# Nanobody variants against a GIY-YIG domain-containing protein

The nanobody covered a surface of the GIY-YIG domain-containing protein formed by its N-terminal segment, exposed strands, and nearby helical and C-terminal residues. All structures and effects came from comparing computational predictions, and none was measured.

Target sequence: MKERFFYVYILTNQWNTVLYIGVTGNLIKRIFEHKNKVVEGFSNKYKLNKLIYFETFTTFEEAVKREKQLKNWHREWKLNLIKTMNPEFKDLYSEII

Starting binder sequence: DVQLVESGGGLVQPGGSLRLSCAASGFTFSSYAMGWFRQAPGKEREFIGTIFKNGLIMIYAVSEKGRFTISRDNSKNTLYLQMNSLRPEDTAVYYCARIDIIEGDLIAEYWGQGTLVTVSS

Folding the sequences together gives this model.
């Protein structure tokens, strides 16, 4: 039996100054695409390719609901949330591949 | 060849604590993320959380945050689930799973047989 996951993730730039929130059913592939500039839009324009936070869900609906919630949060609340997992704002990509 | 054997389940009173273990063999344990799931009678399997290969990143289902803690000891090839403040609705069979990367996807592919936890007064 196989179980798939869905993710809400947060990207930033090398200076940790801009946050991008996305949702995906394939975290490794999606972050790879961001890092190789194959994803169009805001994240590509501002070089937002450092994975600093993510949450895991077994349904797409839960992930989208959480994404919408996080997009409505104040920046400081998002930073505090990130610090619970990743206080040094390290790129988490190498730890999940 | 991959084997996952859960243990530590049993009967516990509400408010109690229980620590589950998952003994892994047949693969390089430290190279894989691992997950915990549970299934209550008559319900679909529910995700509890994932711990990544070096034990530094843990992700929990939002509803379980705060009462359950996942850990691993790569030197002993063992995954753990510490459950505190147990409630009757935590009654379920608890499963550990190995999380594989398949075509770039993280997939819970290999499962143990489960261990039963019963929370009742």
């Amino acid at each position: 039996m196989k179980e798939r996951f869905f993710y809400v993730y947060i990207l930033t730039n090398q200076w940790n100054t801009v946050l991008y929130i996305g949702v995906t059913g394939n975290l490794i592939k999606r972050i790879f695409e961001h890092k190789n500039k194959v994803v169009e839009g805001f994240s590509n324009k501002y070089k937002l390719n450092k994975l600093i936070y993510f949450e895991t869900f077994t349904t797409f609906e839960e992930a989208v609901k959480r994404e919408k919630q996080l997009k409505n949060w104040h920046r400081e609340w998002k930073l505090n949330l990130i610090k619970t997992m990743n206080p040094e704002f390290k790129d988490l990509y190498s730890e999940i591949i | 060849d991959v084997q996952l054997v859960e243990s530590g389940g049993g009967l516990v009173q509400p408010g109690g604590s229980l620590r589950l273990s998952c003994a892994a063999s047949g693969f390089t344990f430290s190279s894989y993320a691992m997950g915990w799931f549970r299934q209550a009678p008559g319900k679909e399997r529910e995700f509890i959380g994932t711990i990544f290969k070096n034990g530094l990143i843990m992700i929990y289902a939002v509803s379980e945050k705060g009462r359950f803690t996942i850990s691993r000891d790569n030197s002993k090839n063992t995954l753990y689930l510490q459950m505190n403040s147990l409630r009757p609705e935590d009654t379920a069979v608890y499963y550990c799973a190995r999380i594989d990367i398949i075509e770039g996807d993280l997939i819970a592919e290999y499962w143990g047989q489960g261990t039963l936890v019963t929370v009742s007064s």

In the starting model, the binder's CDR2 lay against target F54 to T56 and the C-terminal region. CDR3 reached the target's N-terminal segment, N26, I28 and I97, while framework residues covered target M1, E3 and F5. Below, residues belong to the binder unless marked as the target's. The baseline was the best design at each point, and only an improvement replaced it.

## D105->P

D105->P was predicted to be unfavorable for binding. In CDR3, D105 had rested against target N26, whereas the proline candidate could not be placed reliably. Lost charge or a constrained backbone may have been responsible.

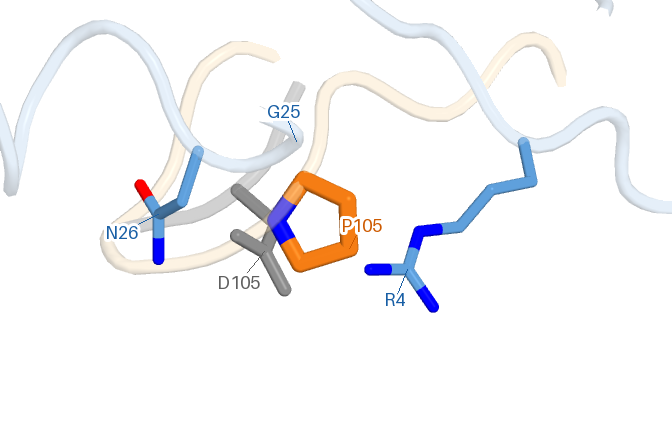
D105->P is shown near target R4, G25 and N26, with the old side chain in gray, the new one in orange and target residues in blue. Only one of the repeated predictions is pictured each time, with dashes for its possible hydrogen bonds; the description keeps to bonds found in a majority of the models.

## D105->L

With D105->L, predicted affinity fell. No dependable pose showed whether the contact with target N26 survived. Leucine lacks proline's backbone restriction, so the two results together suggested that the aspartate itself was useful.

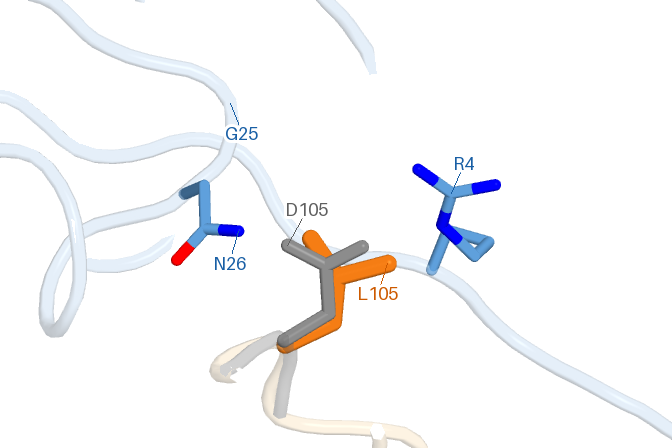
D105->L is shown near target R4, G25 and N26.

## I59->L

Between I59->L and the baseline, the predicted advantage went to the baseline. I59 in CDR2 had packed against target F54, E55, T56 and M85. Leucine branches farther from the backbone and may have fitted this surface less well, but its binding geometry was uncertain.

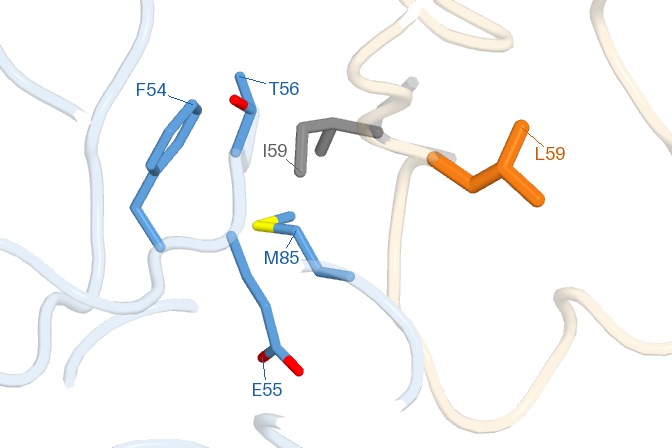
I59->L is shown with target F54, E55, T56 and M85.

## I101->F

The I101->F candidate was inferior to the baseline in computed binding. I101 in CDR3 had contacted target I28 and I97. The candidate gave no trustworthy pose, although a rigid aromatic ring could plausibly be too bulky for this aliphatic patch.

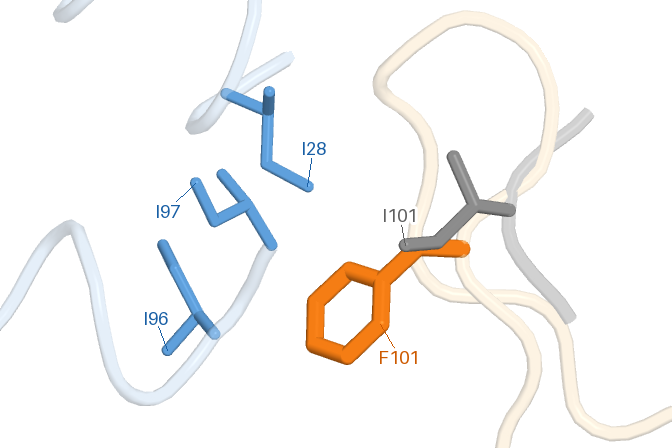
I101->F is shown with target I28, I96 and I97.

## L56->R

The predicted effect of L56->R was favorable. L56 in CDR2 had only grazed target E95, whereas arginine formed a salt bridge with it. A long, positively charged side chain appeared better matched to this acidic helix residue, and R56 entered the baseline.

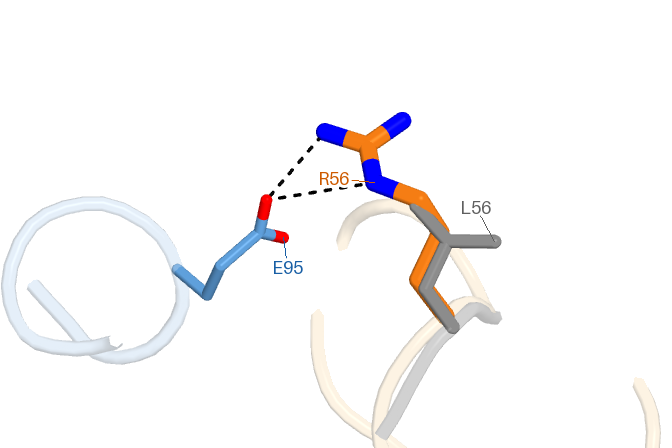
L56->R is shown beside target E95.

## L106->I

When the binder carried L106->I, its predicted affinity fell sharply. L106 in CDR3 had lain against target Y7 and I28, and the candidate had no reliable placement. Because size and hydrophobicity hardly changed, the loss suggested sensitivity to side-chain shape.

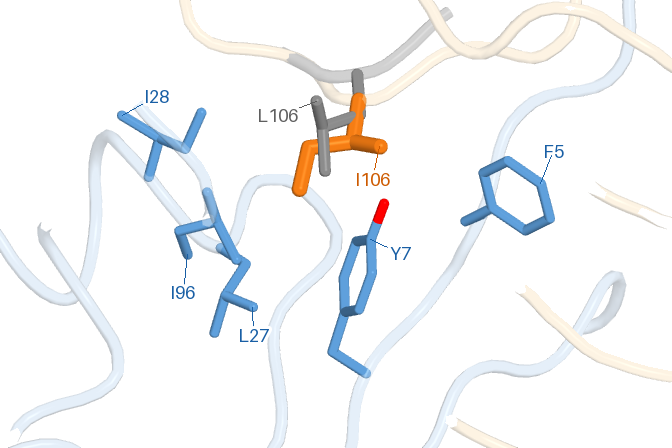
L106->I is shown among target F5, Y7, L27, I28 and I96.

## I59->N/I107->R

Against the baseline, I59->N/I107->R held a large predicted advantage. N59 retained packing with target F54, E55 and T56, though not M85. It added hydrogen bonds to the backbone of target F54 and T56 and to the T56 side chain. An amide both donates and accepts hydrogen bonds, which suits an exposed strand.

In CDR3, I107 had contacted target K2 and R4, while R107 only brushed target E3. Also lost were the V62 contact with target F57, the L106 contact with target Y7, and the baseline's salt bridge from D105 to target R4. Both mutations were carried forward, although this comparison could not separate their effects.

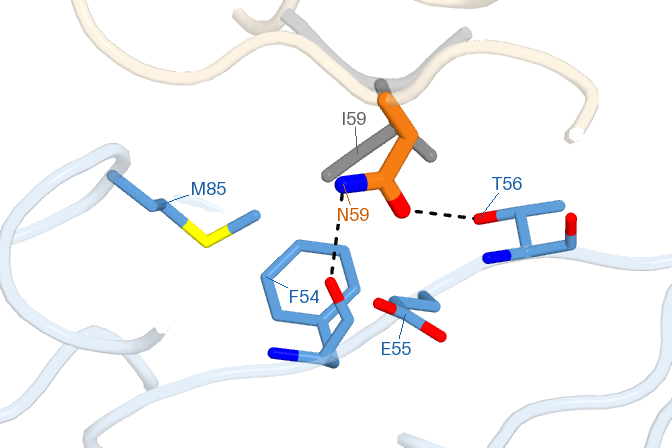
I59->N is shown with target F54, E55, T56 and M85.

## N59->I

The N59->I candidate was far inferior to the baseline in modelled binding. Restoring isoleucine removed the amide that had bonded to target F54 and T56, and no credible pose emerged. Since R107 was unchanged, the result pointed to N59 as the source of the preceding gain.

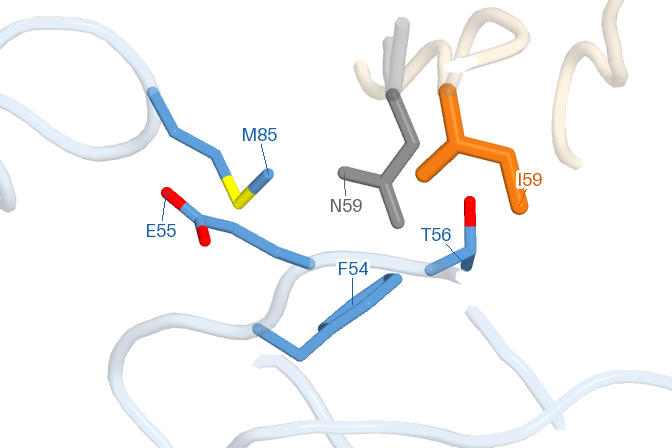
N59->I is shown with target F54, E55, T56 and M85.

## L106->P/E109->L

L106->P/E109->L was predicted to be strongly unfavorable. In CDR3, L106 had contacted target I28, and E109 had lain against target K2. Proline may have distorted the loop, and leucine removed a negative charge beside a lysine. The complex was too uncertain to interpret, and neither mutation was tested alone.

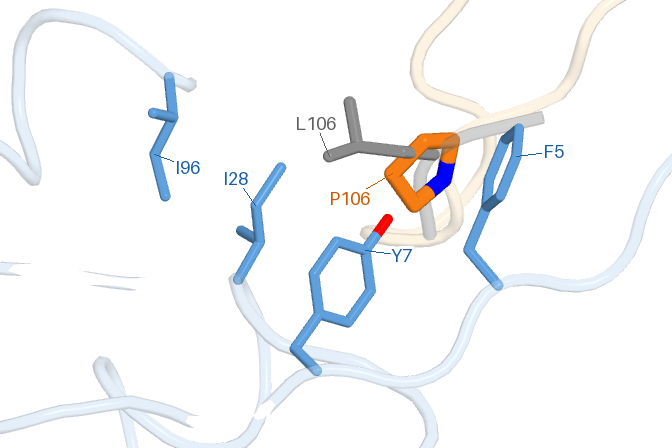
L106->P is shown among target F5, Y7, I28 and I96.

## T50->R/I101->N

With T50->R/I101->N, expected affinity declined. Position 50 in CDR2 exchanged a marginal contact with target T56 for one with target F54. N101 scarcely reached target I28 and I97, against which isoleucine had packed. N59 also lost its contact with target E55 and its bond to the target T56 backbone, and D105 left target N26. Either mutation could have contributed.

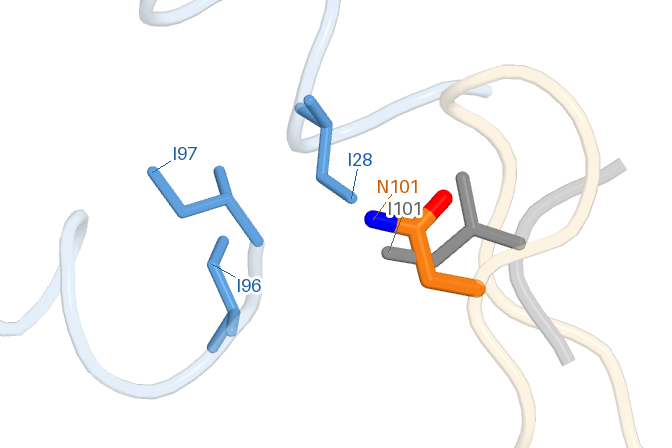
I101->N is shown with target I28, I96 and I97.

## N59->W

Compared with N59->W, the baseline had a large advantage in predicted binding. Tryptophan probably could neither fit closely against target F54 to T56 nor reproduce asparagine's hydrogen bonds, though no dependable pose was available to confirm this.

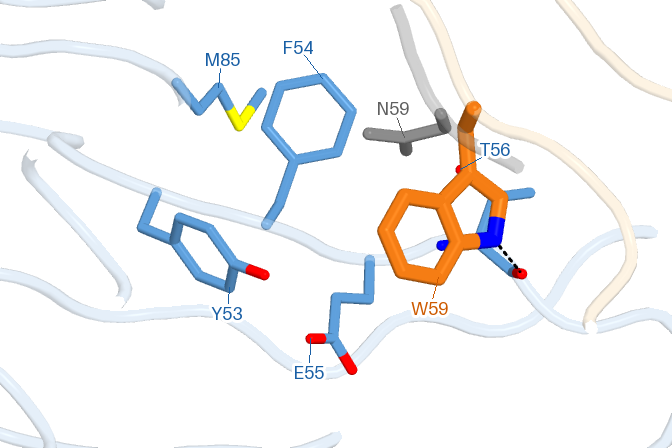
N59->W is shown with target Y53, F54, E55, T56 and M85.

## R107->I

The R107->I candidate was superior to the baseline in computed binding. Arginine had only skimmed target E3, whereas isoleucine again packed against target K2 and R4. The salt bridge from D105 to target R4 returned, and A108 gained packing with target E3. An uncharged side chain probably sat more easily beside these basic target residues. The baseline now carried I107 together with R56 and N59.

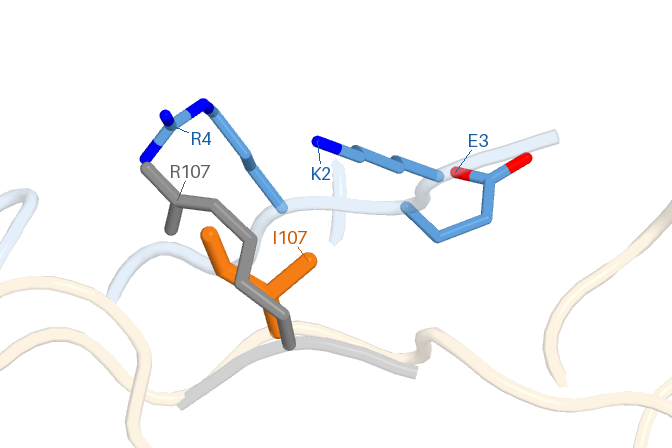
R107->I is shown with target K2, E3 and R4.

## I101->A

The modelled effect of I101->A was unfavorable. Alanine kept little contact with target I28 and I97, while I107 lost its packing with target R4, as did A108 with target E3. A new backbone hydrogen bond from G104 to target K29 and renewed L106 contact with target Y7 did not compensate. Together with the phenylalanine result, this suggested a preference for a medium-sized aliphatic residue.

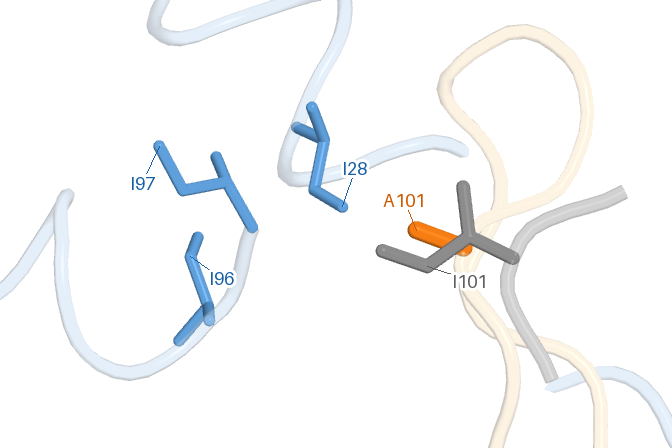
I101->A is shown with target I28, I96 and I97.

## N59->V

Introducing N59->V lowered predicted affinity. Valine still touched target F54 and T56, and L106 regained target Y7, but the asparagine's hydrogen bonds and its contact with target E55 disappeared. Similar size was apparently no substitute for polar bonding.

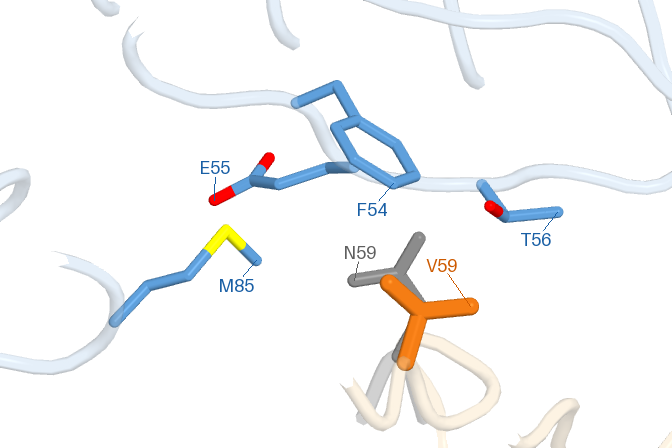
N59->V is shown with target F54, E55, T56 and M85.

## R56->G/N59->G

Between R56->G/N59->G and the baseline, predicted binding favored the baseline. The salt bridge from R56 to target E95 vanished, leaving G56 without a persistent contact, and N54 lost its hydrogen bond to the same glutamate. G59 kept only a glancing contact with target T56. Two polar anchors were removed together, so their shares of the loss were unresolved.

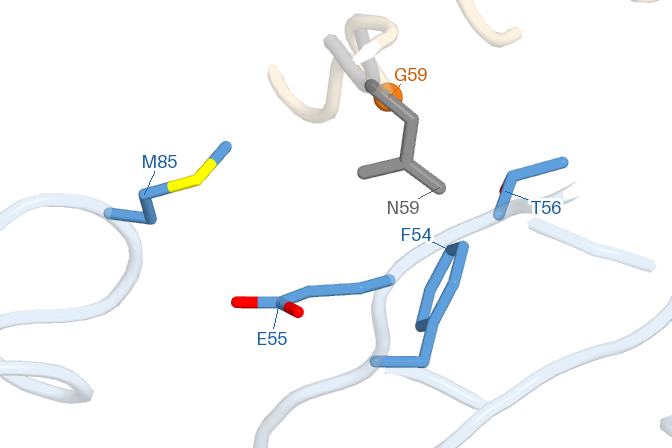
N59->G is shown with target F54, E55, T56 and M85.

## R56->F

The R56->F candidate was far inferior to the baseline in predicted binding. Phenylalanine replaced the salt bridge with packing against target F54, L92 and E95, while neighboring I57 lost target F54, M85 and L92. M58 gained contact with target F54, and Y60 met target F57 and hydrogen-bonded to target E62. The ring appeared to rearrange the CDR2 interface, with new contacts that did not repay those lost.

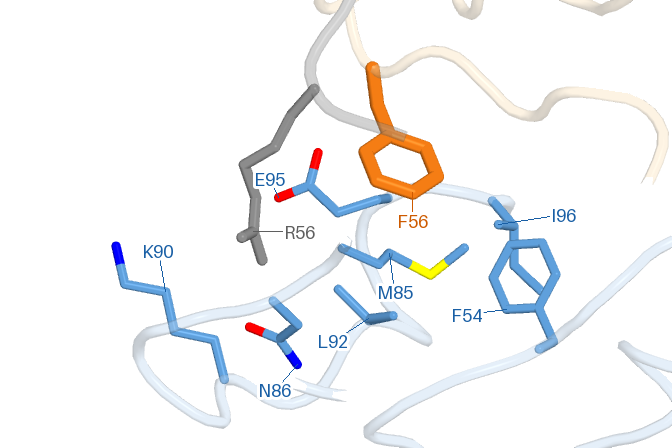
R56->F is shown with target residues including F54, M85, L92 and E95.

## D105->L

On the updated baseline, D105->L was again predicted to be unfavorable. Leucine preserved the contact with target N26 but lost the salt bridge to target R4, and I107 also lost its packing with that arginine. This supported a role for negative charge, consistent with both earlier substitutions at position 105.

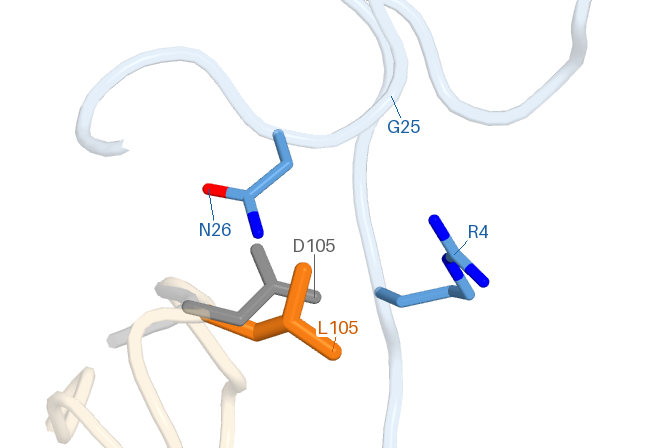
D105->L is shown near target R4, G25 and N26.

## Overall design and target preferences

The best design differed from the start by L56->R/I59->N. Its predicted binding was far better, and its interface was modelled with moderate confidence.

Final binder sequence: DVQLVESGGGLVQPGGSLRLSCAASGFTFSSYAMGWFRQAPGKEREFIGTIFKNGRIMNYAVSEKGRFTISRDNSKNTLYLQMNSLRPEDTAVYYCARIDIIEGDLIAEYWGQGTLVTVSS

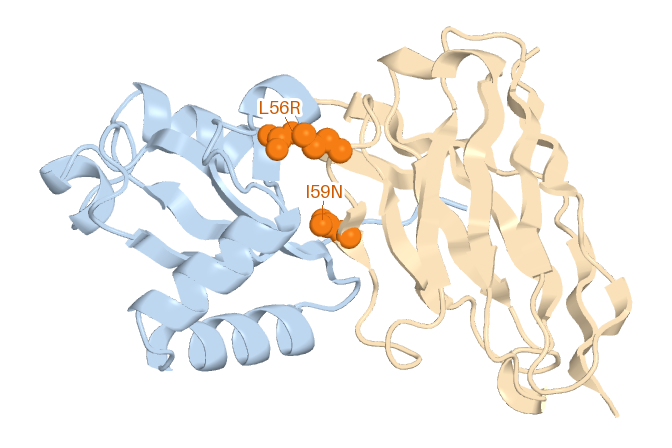
The final complex is shown with the target in pale blue, the binder in pale orange and the side chains that differ from the start as orange spheres.

The predictions favored three polar anchors: asparagine at 59 to bond with the target strand at F54 and T56, arginine at 56 to pair with target E95, and aspartate at 105 to pair with target R4. They also favored aliphatic residues in CDR3, with I101 against target I28 and I97, L106 against target I28, and I107 along target K2 and R4. F37, F47, F52, I57 and W111 supplied further packing but were not varied.

The changes to avoid, according to the models, were hydrophobic replacements for the polar anchors, a much larger or smaller residue at 101, branching next to the backbone at 106, and a positive charge at 107.